# Design review: a minibinder against a DUF7793 domain-containing protein

The target was a DUF7793 domain-containing protein from a Flavobacteriales bacterium.

Target sequence: MIDVLDSLKYLEKIELKTAVVLLRSDGIICIRVRDDAEVELEDSLETFEAVKKLGKGVKMPVLVLTGEGGTVSEESKRFSASKQAGEPTLAEAIVVRNFAHKLLVNFLIKFYRPGRPMRMFTSKGEAVEWLKSYQDKYGDISILV

Starting binder sequence: MEEFKKEAKKLYKKFKKEYKKAKGDEKKEVIIDFGGDFLKLIIAYWSMGSNKEVDEFLEEFFAEA

Structure prediction before any mutation:
Amino acid sequence: MIDVLDSLKYLEKIELKTAVVLLRSDGIICIRVRDDAEVELEDSLETFEAVKKLGKGVKMPVLVLTGEGGTVSEESKRFSASKQAGEPTLAEAIVVRNFAHKLLVNFLIKFYRPGRPMRMFTSKGEAVEWLKSYQDKYGDISILV
Amino acid sequence: MEEFKKEAKKLYKKFKKEYKKAKGDEKKEVIIDFGGDFLKLIIAYWSMGSNKEVDEFLEEFFAEA
């Protein structure tokens, strides 16, 4: 309820086993990971295909809202950090609950260099603002809003 | 909290050694392995009442590292 009311209307939704993928009216693709999801490589590939489908050939800003609990396999982490997974993504913001987790991953991104702008946040509002700065920088995302 | 700091420094020293030694795509594996190990350490010590101390230490730790 709150996410729908606070996140603007969505234009399209794809429901998957471990996540719901939404094309928001402001042009951001939102991946809402389900609570207690046990994410395996297959699940990450389904989410990747959903993002490509909603983006229709345009690199899109992606917002990931994590759930409580759950697991992510090492293979899923490798795929999600890969250049291939970033192909449909203009920039990726990931909202997590744990501030220390945010600090760790944002530090490691400097070494990993995932081939796209990627950053973790503990605030959805800050994540959205960061993503919108990339929409402004590249200009073309406005076609979808 | 002293135990957390000791373990964090130990994991980071291991990471630096392995990262320097690794080549090409092996560096990415080293990063993922370290991230997993360090996150487990964070979760183990990020409990009610001590999460602020962990956050403050890590803020300085990663700024210096």

None of these binders was made or assayed; all structures and effects on binding are predictions.

## The Arg78 and Phe111 side of the interface

The first candidate put phenylalanine in place of the binder's Glu29 and methionine in place of Leu39, both on helix 2, and predicted affinity was essentially unchanged. Phe29 lay against the target's Arg78 without the salt bridge that glutamate had made. Met39 kept leucine's contact with target His101 and also reached Leu104. A loss and a gain may have cancelled, or neither mattered much. The starting design remained the parent, the design on which further changes were made.

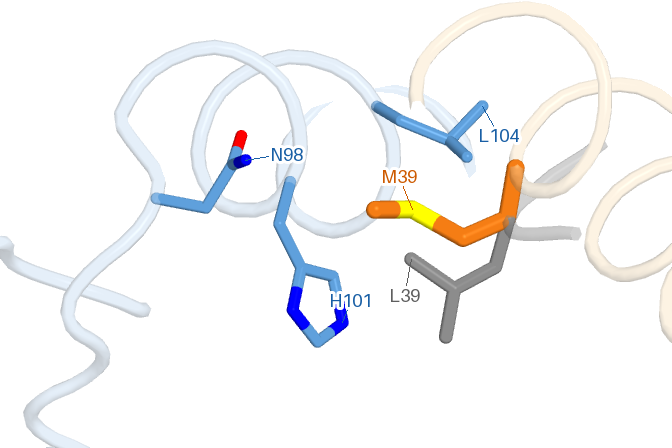
Methionine in place of Leu39 near target Asn98, His101 and Leu104, with the old side chain gray, the new one orange and target residues blue. Each close-up shows one of several predicted models, with close polar atoms joined by dashes; the text goes by what most predictions agree on, which may be fewer bonds.

With isoleucine in place of Glu29, the binder was predicted to bind worse. Isoleucine cannot pair with the charge of target Arg78, and its branching next to the backbone suits a helix less well. This candidate could not be placed reliably on the target, so the cause remained uncertain.

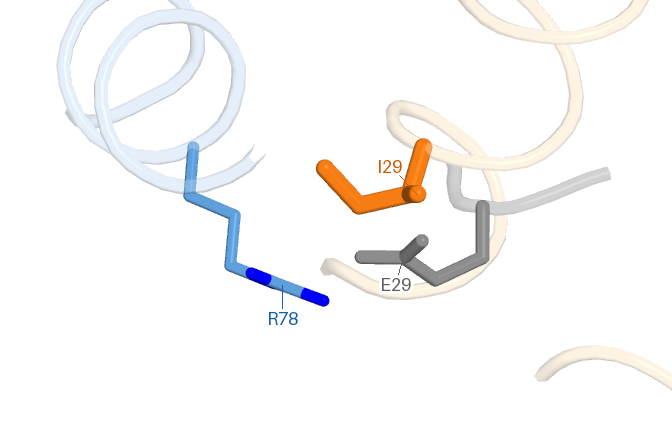
Isoleucine in place of Glu29, beside target Arg78.

Tryptophan in place of Tyr19, on helix 1, had a negative predicted effect. The tyrosine had rested against target Phe111. The larger ring may have been hard to accommodate, but there was no dependable model of the complex to confirm this.

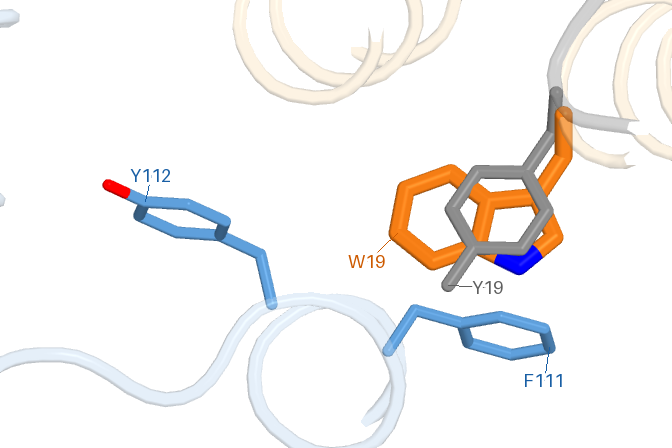
Tryptophan in place of Tyr19, with target Phe111 and Tyr112.

Glutamine in place of Glu29 left predicted affinity about where it was. A hydrogen bond to target Arg78 replaced the salt bridge, suggesting that the negative charge was dispensable. The starting design was still the parent.

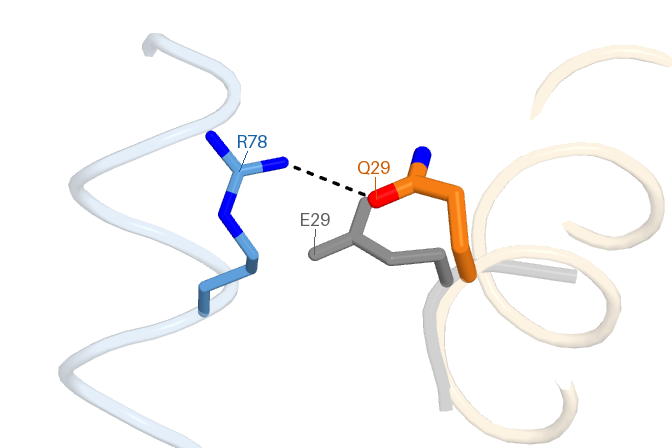
Glutamine in place of Glu29, beside target Arg78.

## Helix 2, from target Lys77 to Leu104

Phenylalanine in place of Ile32, together with tyrosine in place of Leu39, improved the modelled interface greatly. Ile32 had touched target Tyr112, whereas Phe32 lay against Lys77 and Arg78, whose long side chains can offer a ring both hydrocarbon surface and positive charge. Tyr39 kept the contact with target His101, now between two aromatic residues. Elsewhere, the binder's Glu29 lost its packing against Arg78, and its Asp33 no longer sat near the like-charged target Glu74, which may have eased a repulsion. The gain could not be assigned to either change alone, and both were carried into the new parent.

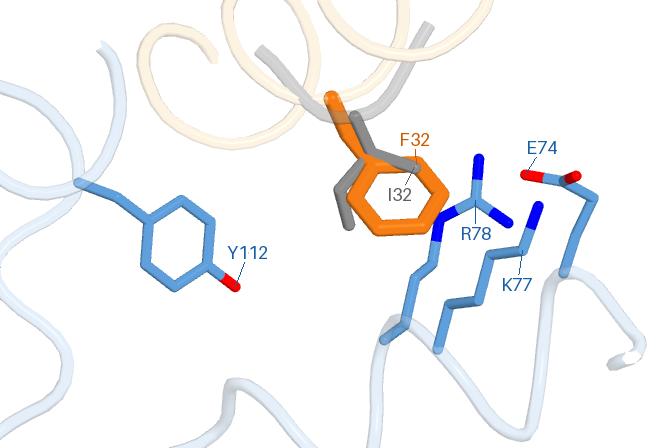
Phenylalanine in place of Ile32, with target Glu74, Lys77, Arg78 and Tyr112.

Predicted affinity decreased sharply with valine in place of Ile42. The isoleucine had fitted against target Ala100 and Leu104, but valine, one carbon smaller, only grazed Ala100. This hydrophobic spot appeared to need a side chain that could span both residues.

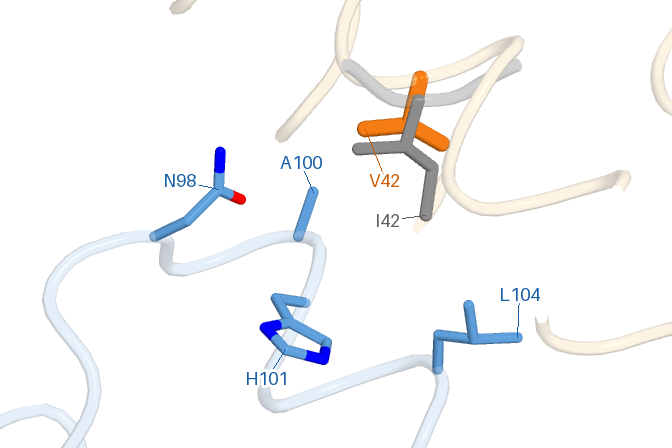
Valine in place of Ile42, with target Asn98, Ala100, His101 and Leu104.

Isoleucine in place of Phe38 was predicted to destabilize the complex severely. Both side chains met target Leu104, and the binder's Tyr39 now reached it too, but Ile42 lost touch with target Ala100. Exchanging a broad ring for a smaller branched group may have shifted how the helix sat on the target.

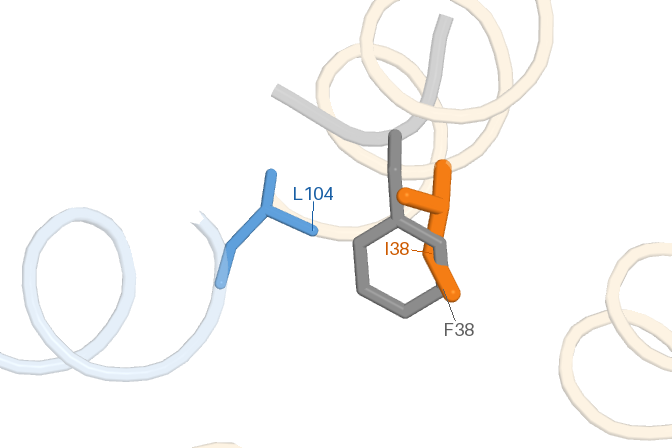
Isoleucine in place of Phe38, beside target Leu104.

The candidate with aspartate in place of Lys28, near the start of helix 2, was predicted to bind worse. Both residues touched target Tyr112, so the contacts alone did not explain the result. A long, positively charged lysine is plausibly a better neighbor for an aromatic ring than a short carboxylate.

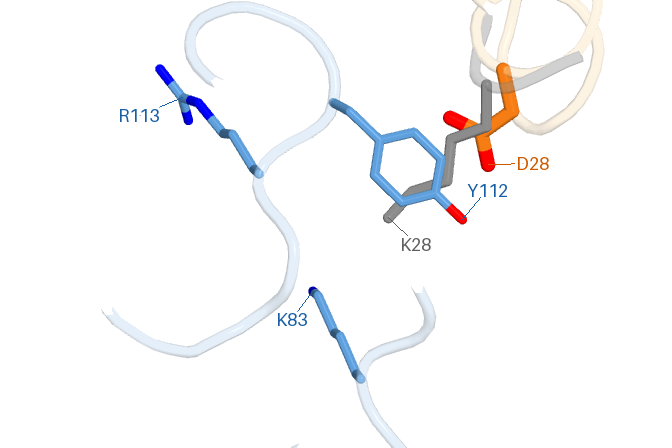
Aspartate in place of Lys28, with target Lys83, Tyr112 and Arg113.

## Across the face around target Leu103, Leu104 and Phe107

With proline in place of Tyr39 and aspartate in place of Glu59, the modelled interface deteriorated badly. In the parent, Tyr39 met target His101, while Glu59 on helix 3 leaned on target Phe99 and Leu103. No trustworthy bound arrangement emerged for the candidate. Proline could have disrupted helix 2 and aspartate could have fallen short of its partners, but their effects were not separated.

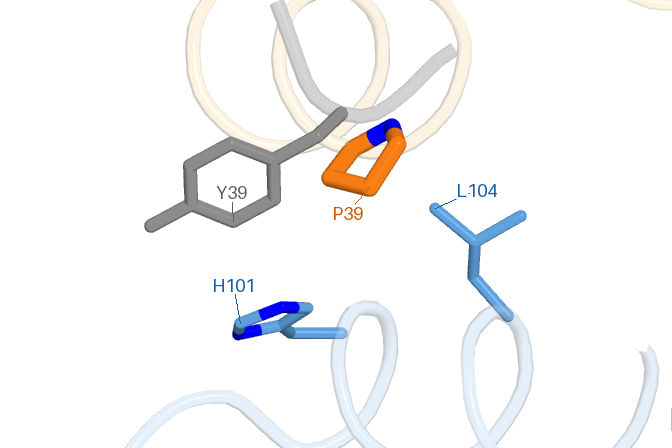
Proline in place of Tyr39, overlaid on the parent's pose, with target His101 and Leu104.

Glutamine in place of Phe32 and methionine in place of Phe62 had a strongly negative predicted effect. The pair removed one ring from target Lys77 and Arg78 and another, on helix 3, from target Leu103, Leu104 and Phe107. Either loss of flat hydrophobic surface could have mattered, and the binder's position was too uncertain to reveal new contacts.

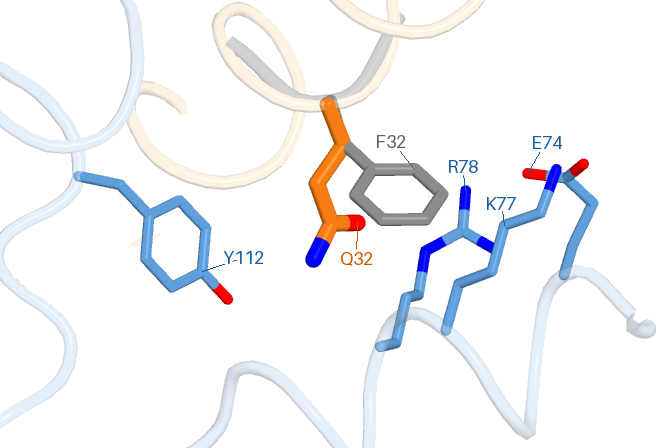
Glutamine in place of Phe32, overlaid on the parent's pose, with target Glu74, Lys77, Arg78 and Tyr112.

Predicted affinity decreased with tyrosine in place of Ile42 and serine in place of Trp46, both on helix 2. Tyr42 kept target Ala100 but lost Leu104, which the binder's Tyr39 picked up. Ser46 made no lasting contact where tryptophan had covered target Asn98. Extra bulk at position 42 thus did not reproduce isoleucine's fit, although either change could have caused the decline.

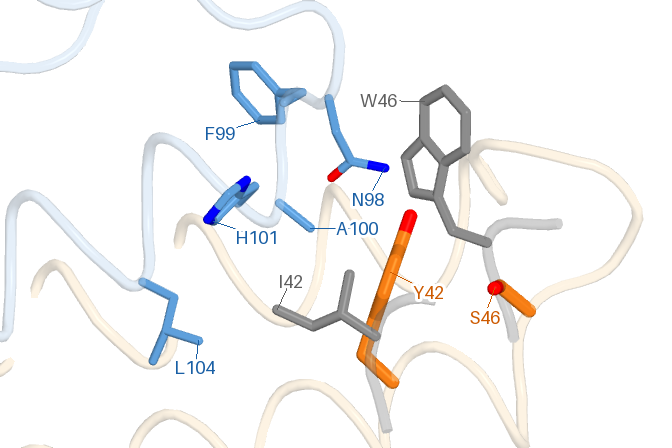
Tyrosine in place of Ile42 and serine in place of Trp46, with target Asn98, Ala100 and Leu104 among the residues drawn.

Leucine in place of Phe38 was predicted to destabilize the complex. It preserved the contact with target Leu104, as isoleucine had, and carried a smaller penalty. Since both aliphatic replacements fell short, the ring's size or flat shape probably mattered, whether against the target or within the binder's own core.

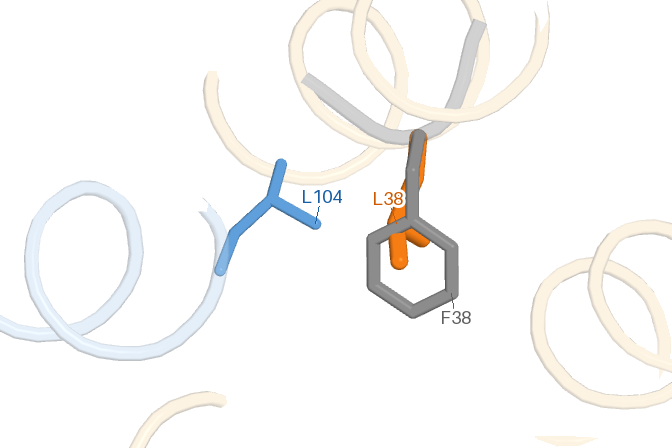
Leucine in place of Phe38, beside target Leu104.

A candidate combining methionine in place of Asp33 with aspartate in place of Phe62 was predicted to bind far worse. Asp33 on helix 2 had no persistent partner on the target, whereas Phe62 sat among target Leu103, Leu104 and Phe107. Putting a charge into that nonpolar cluster was the likelier cause, though it was not tried alone and the complex could not be modelled with confidence.

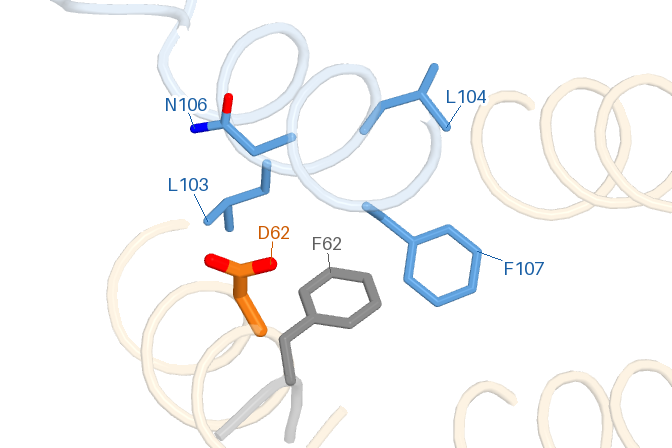
Aspartate in place of Phe62, with target Leu103, Leu104, Asn106 and Phe107.

Leucine in place of both Tyr12 and Phe32 had a roughly neutral predicted effect. Leu12 on helix 1 kept the contact with target Phe107, which the binder's Phe15 and Phe34 now also touched. Leu32 met target Tyr112 instead of Lys77 and Arg78. The added packing around Phe107 may have offset a loss at position 32, or leucine may have served adequately at both sites. The parent still carried only Phe32 and Tyr39 as changes.

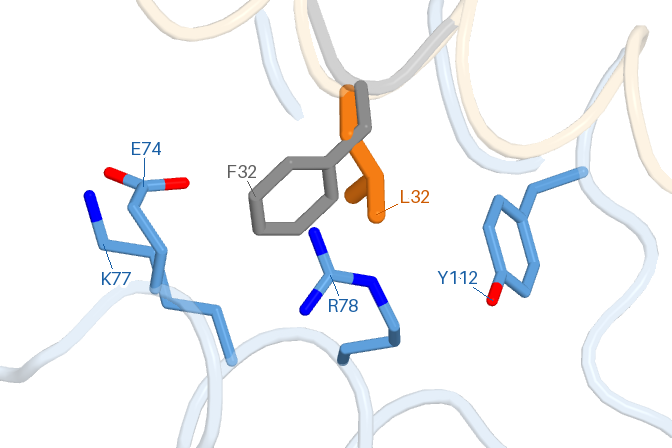
Leucine in place of Phe32, with target Glu74, Lys77, Arg78 and Tyr112.

## The edges, near target Asn98 and Tyr112

With glutamine in place of Trp46, near the end of helix 2, predicted affinity increased. Tryptophan had simply rested against Asn98, in a target loop, while glutamine formed a hydrogen bond with it. Pairing two amides probably suited this polar spot better than covering it with a large ring. This candidate became the parent.

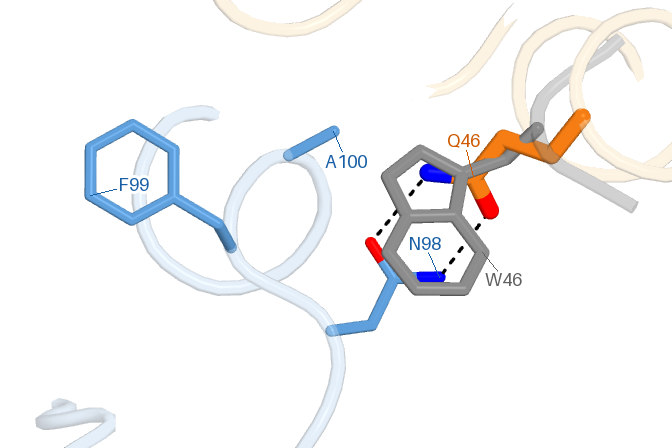
Glutamine in place of Trp46, with target Asn98, Phe99 and Ala100.

Phenylalanine in place of Ser50, on helix 3, had a positive predicted effect. Neither residue touched the target consistently, so the contacts offered no explanation, though an indirect effect on the binder's fold was possible. The change was carried into the parent.

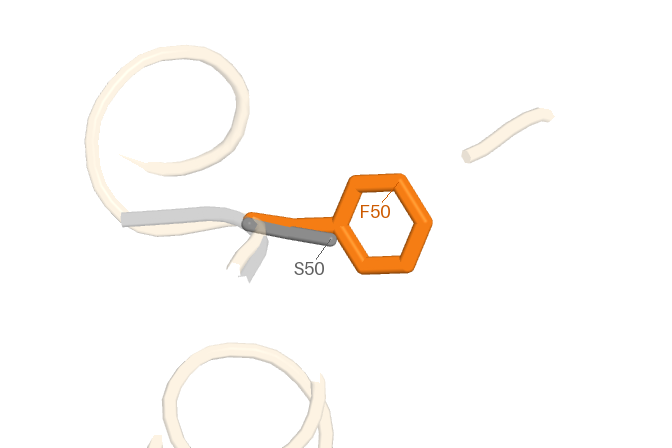
Phenylalanine in place of Ser50, with no target residue near enough to be drawn.

Isoleucine in place of Phe32 restored the starting residue, and the modelled interface deteriorated. In this parent the ring reached target Lys77, Arg78 and Tyr112, while isoleucine touched only Tyr112. The single change showed that phenylalanine had a predicted advantage of its own over isoleucine, probably through its wider reach, and Phe32 was kept.

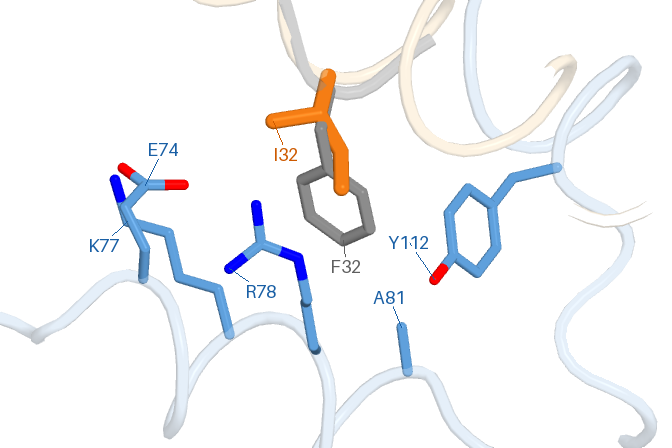
Isoleucine in place of Phe32, with target Lys77, Arg78 and Tyr112 among the residues drawn.

## The whole interface

The best design had phenylalanine in place of Ile32, tyrosine in place of Leu39, glutamine in place of Trp46 and phenylalanine in place of Ser50. It was predicted to bind far better than the starting design, and its interface was modelled with confidence.

Final binder sequence: MEEFKKEAKKLYKKFKKEYKKAKGDEKKEVIFDFGGDFYKLIIAYQSMGFNKEVDEFLEEFFAEA

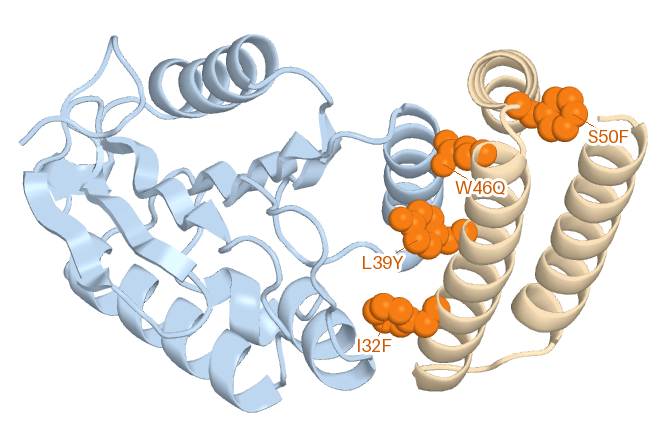
The final complex, with the target pale blue, the binder pale orange and the side chains that differ from the start as orange spheres.

The predictions favored close hydrophobic coverage of the target's helical face from Phe99 to Tyr112. On the binder, that meant phenylalanine at position 38 against Leu104 and isoleucine at 42 spanning Ala100 and Leu104. Phenylalanine at 62, against Leu103, Leu104 and Phe107, also looked worth keeping, although it was only replaced alongside other changes. The binder's Phe15, Ile31, Phe34 and Leu58 covered more of this face but were never varied.

Around that core, the predictions favored phenylalanine at binder position 32 reaching target Lys77, Arg78 and Tyr112, with leucine tolerated in one paired change. They also favored glutamine at 46 for a hydrogen bond to Asn98, lysine over aspartate at 28, and tyrosine over tryptophan at 19. Tyrosine at 39, against target His101, accompanied the largest predicted gain without being isolated, and phenylalanine at 50 helped for no evident reason. Position 29 did not need its charge. The changes to avoid, on these predictions, were smaller aliphatic side chains at 38 and 42, isoleucine at 29 or 32 and, judging from paired changes only, proline within helix 2 or an acidic residue at 62.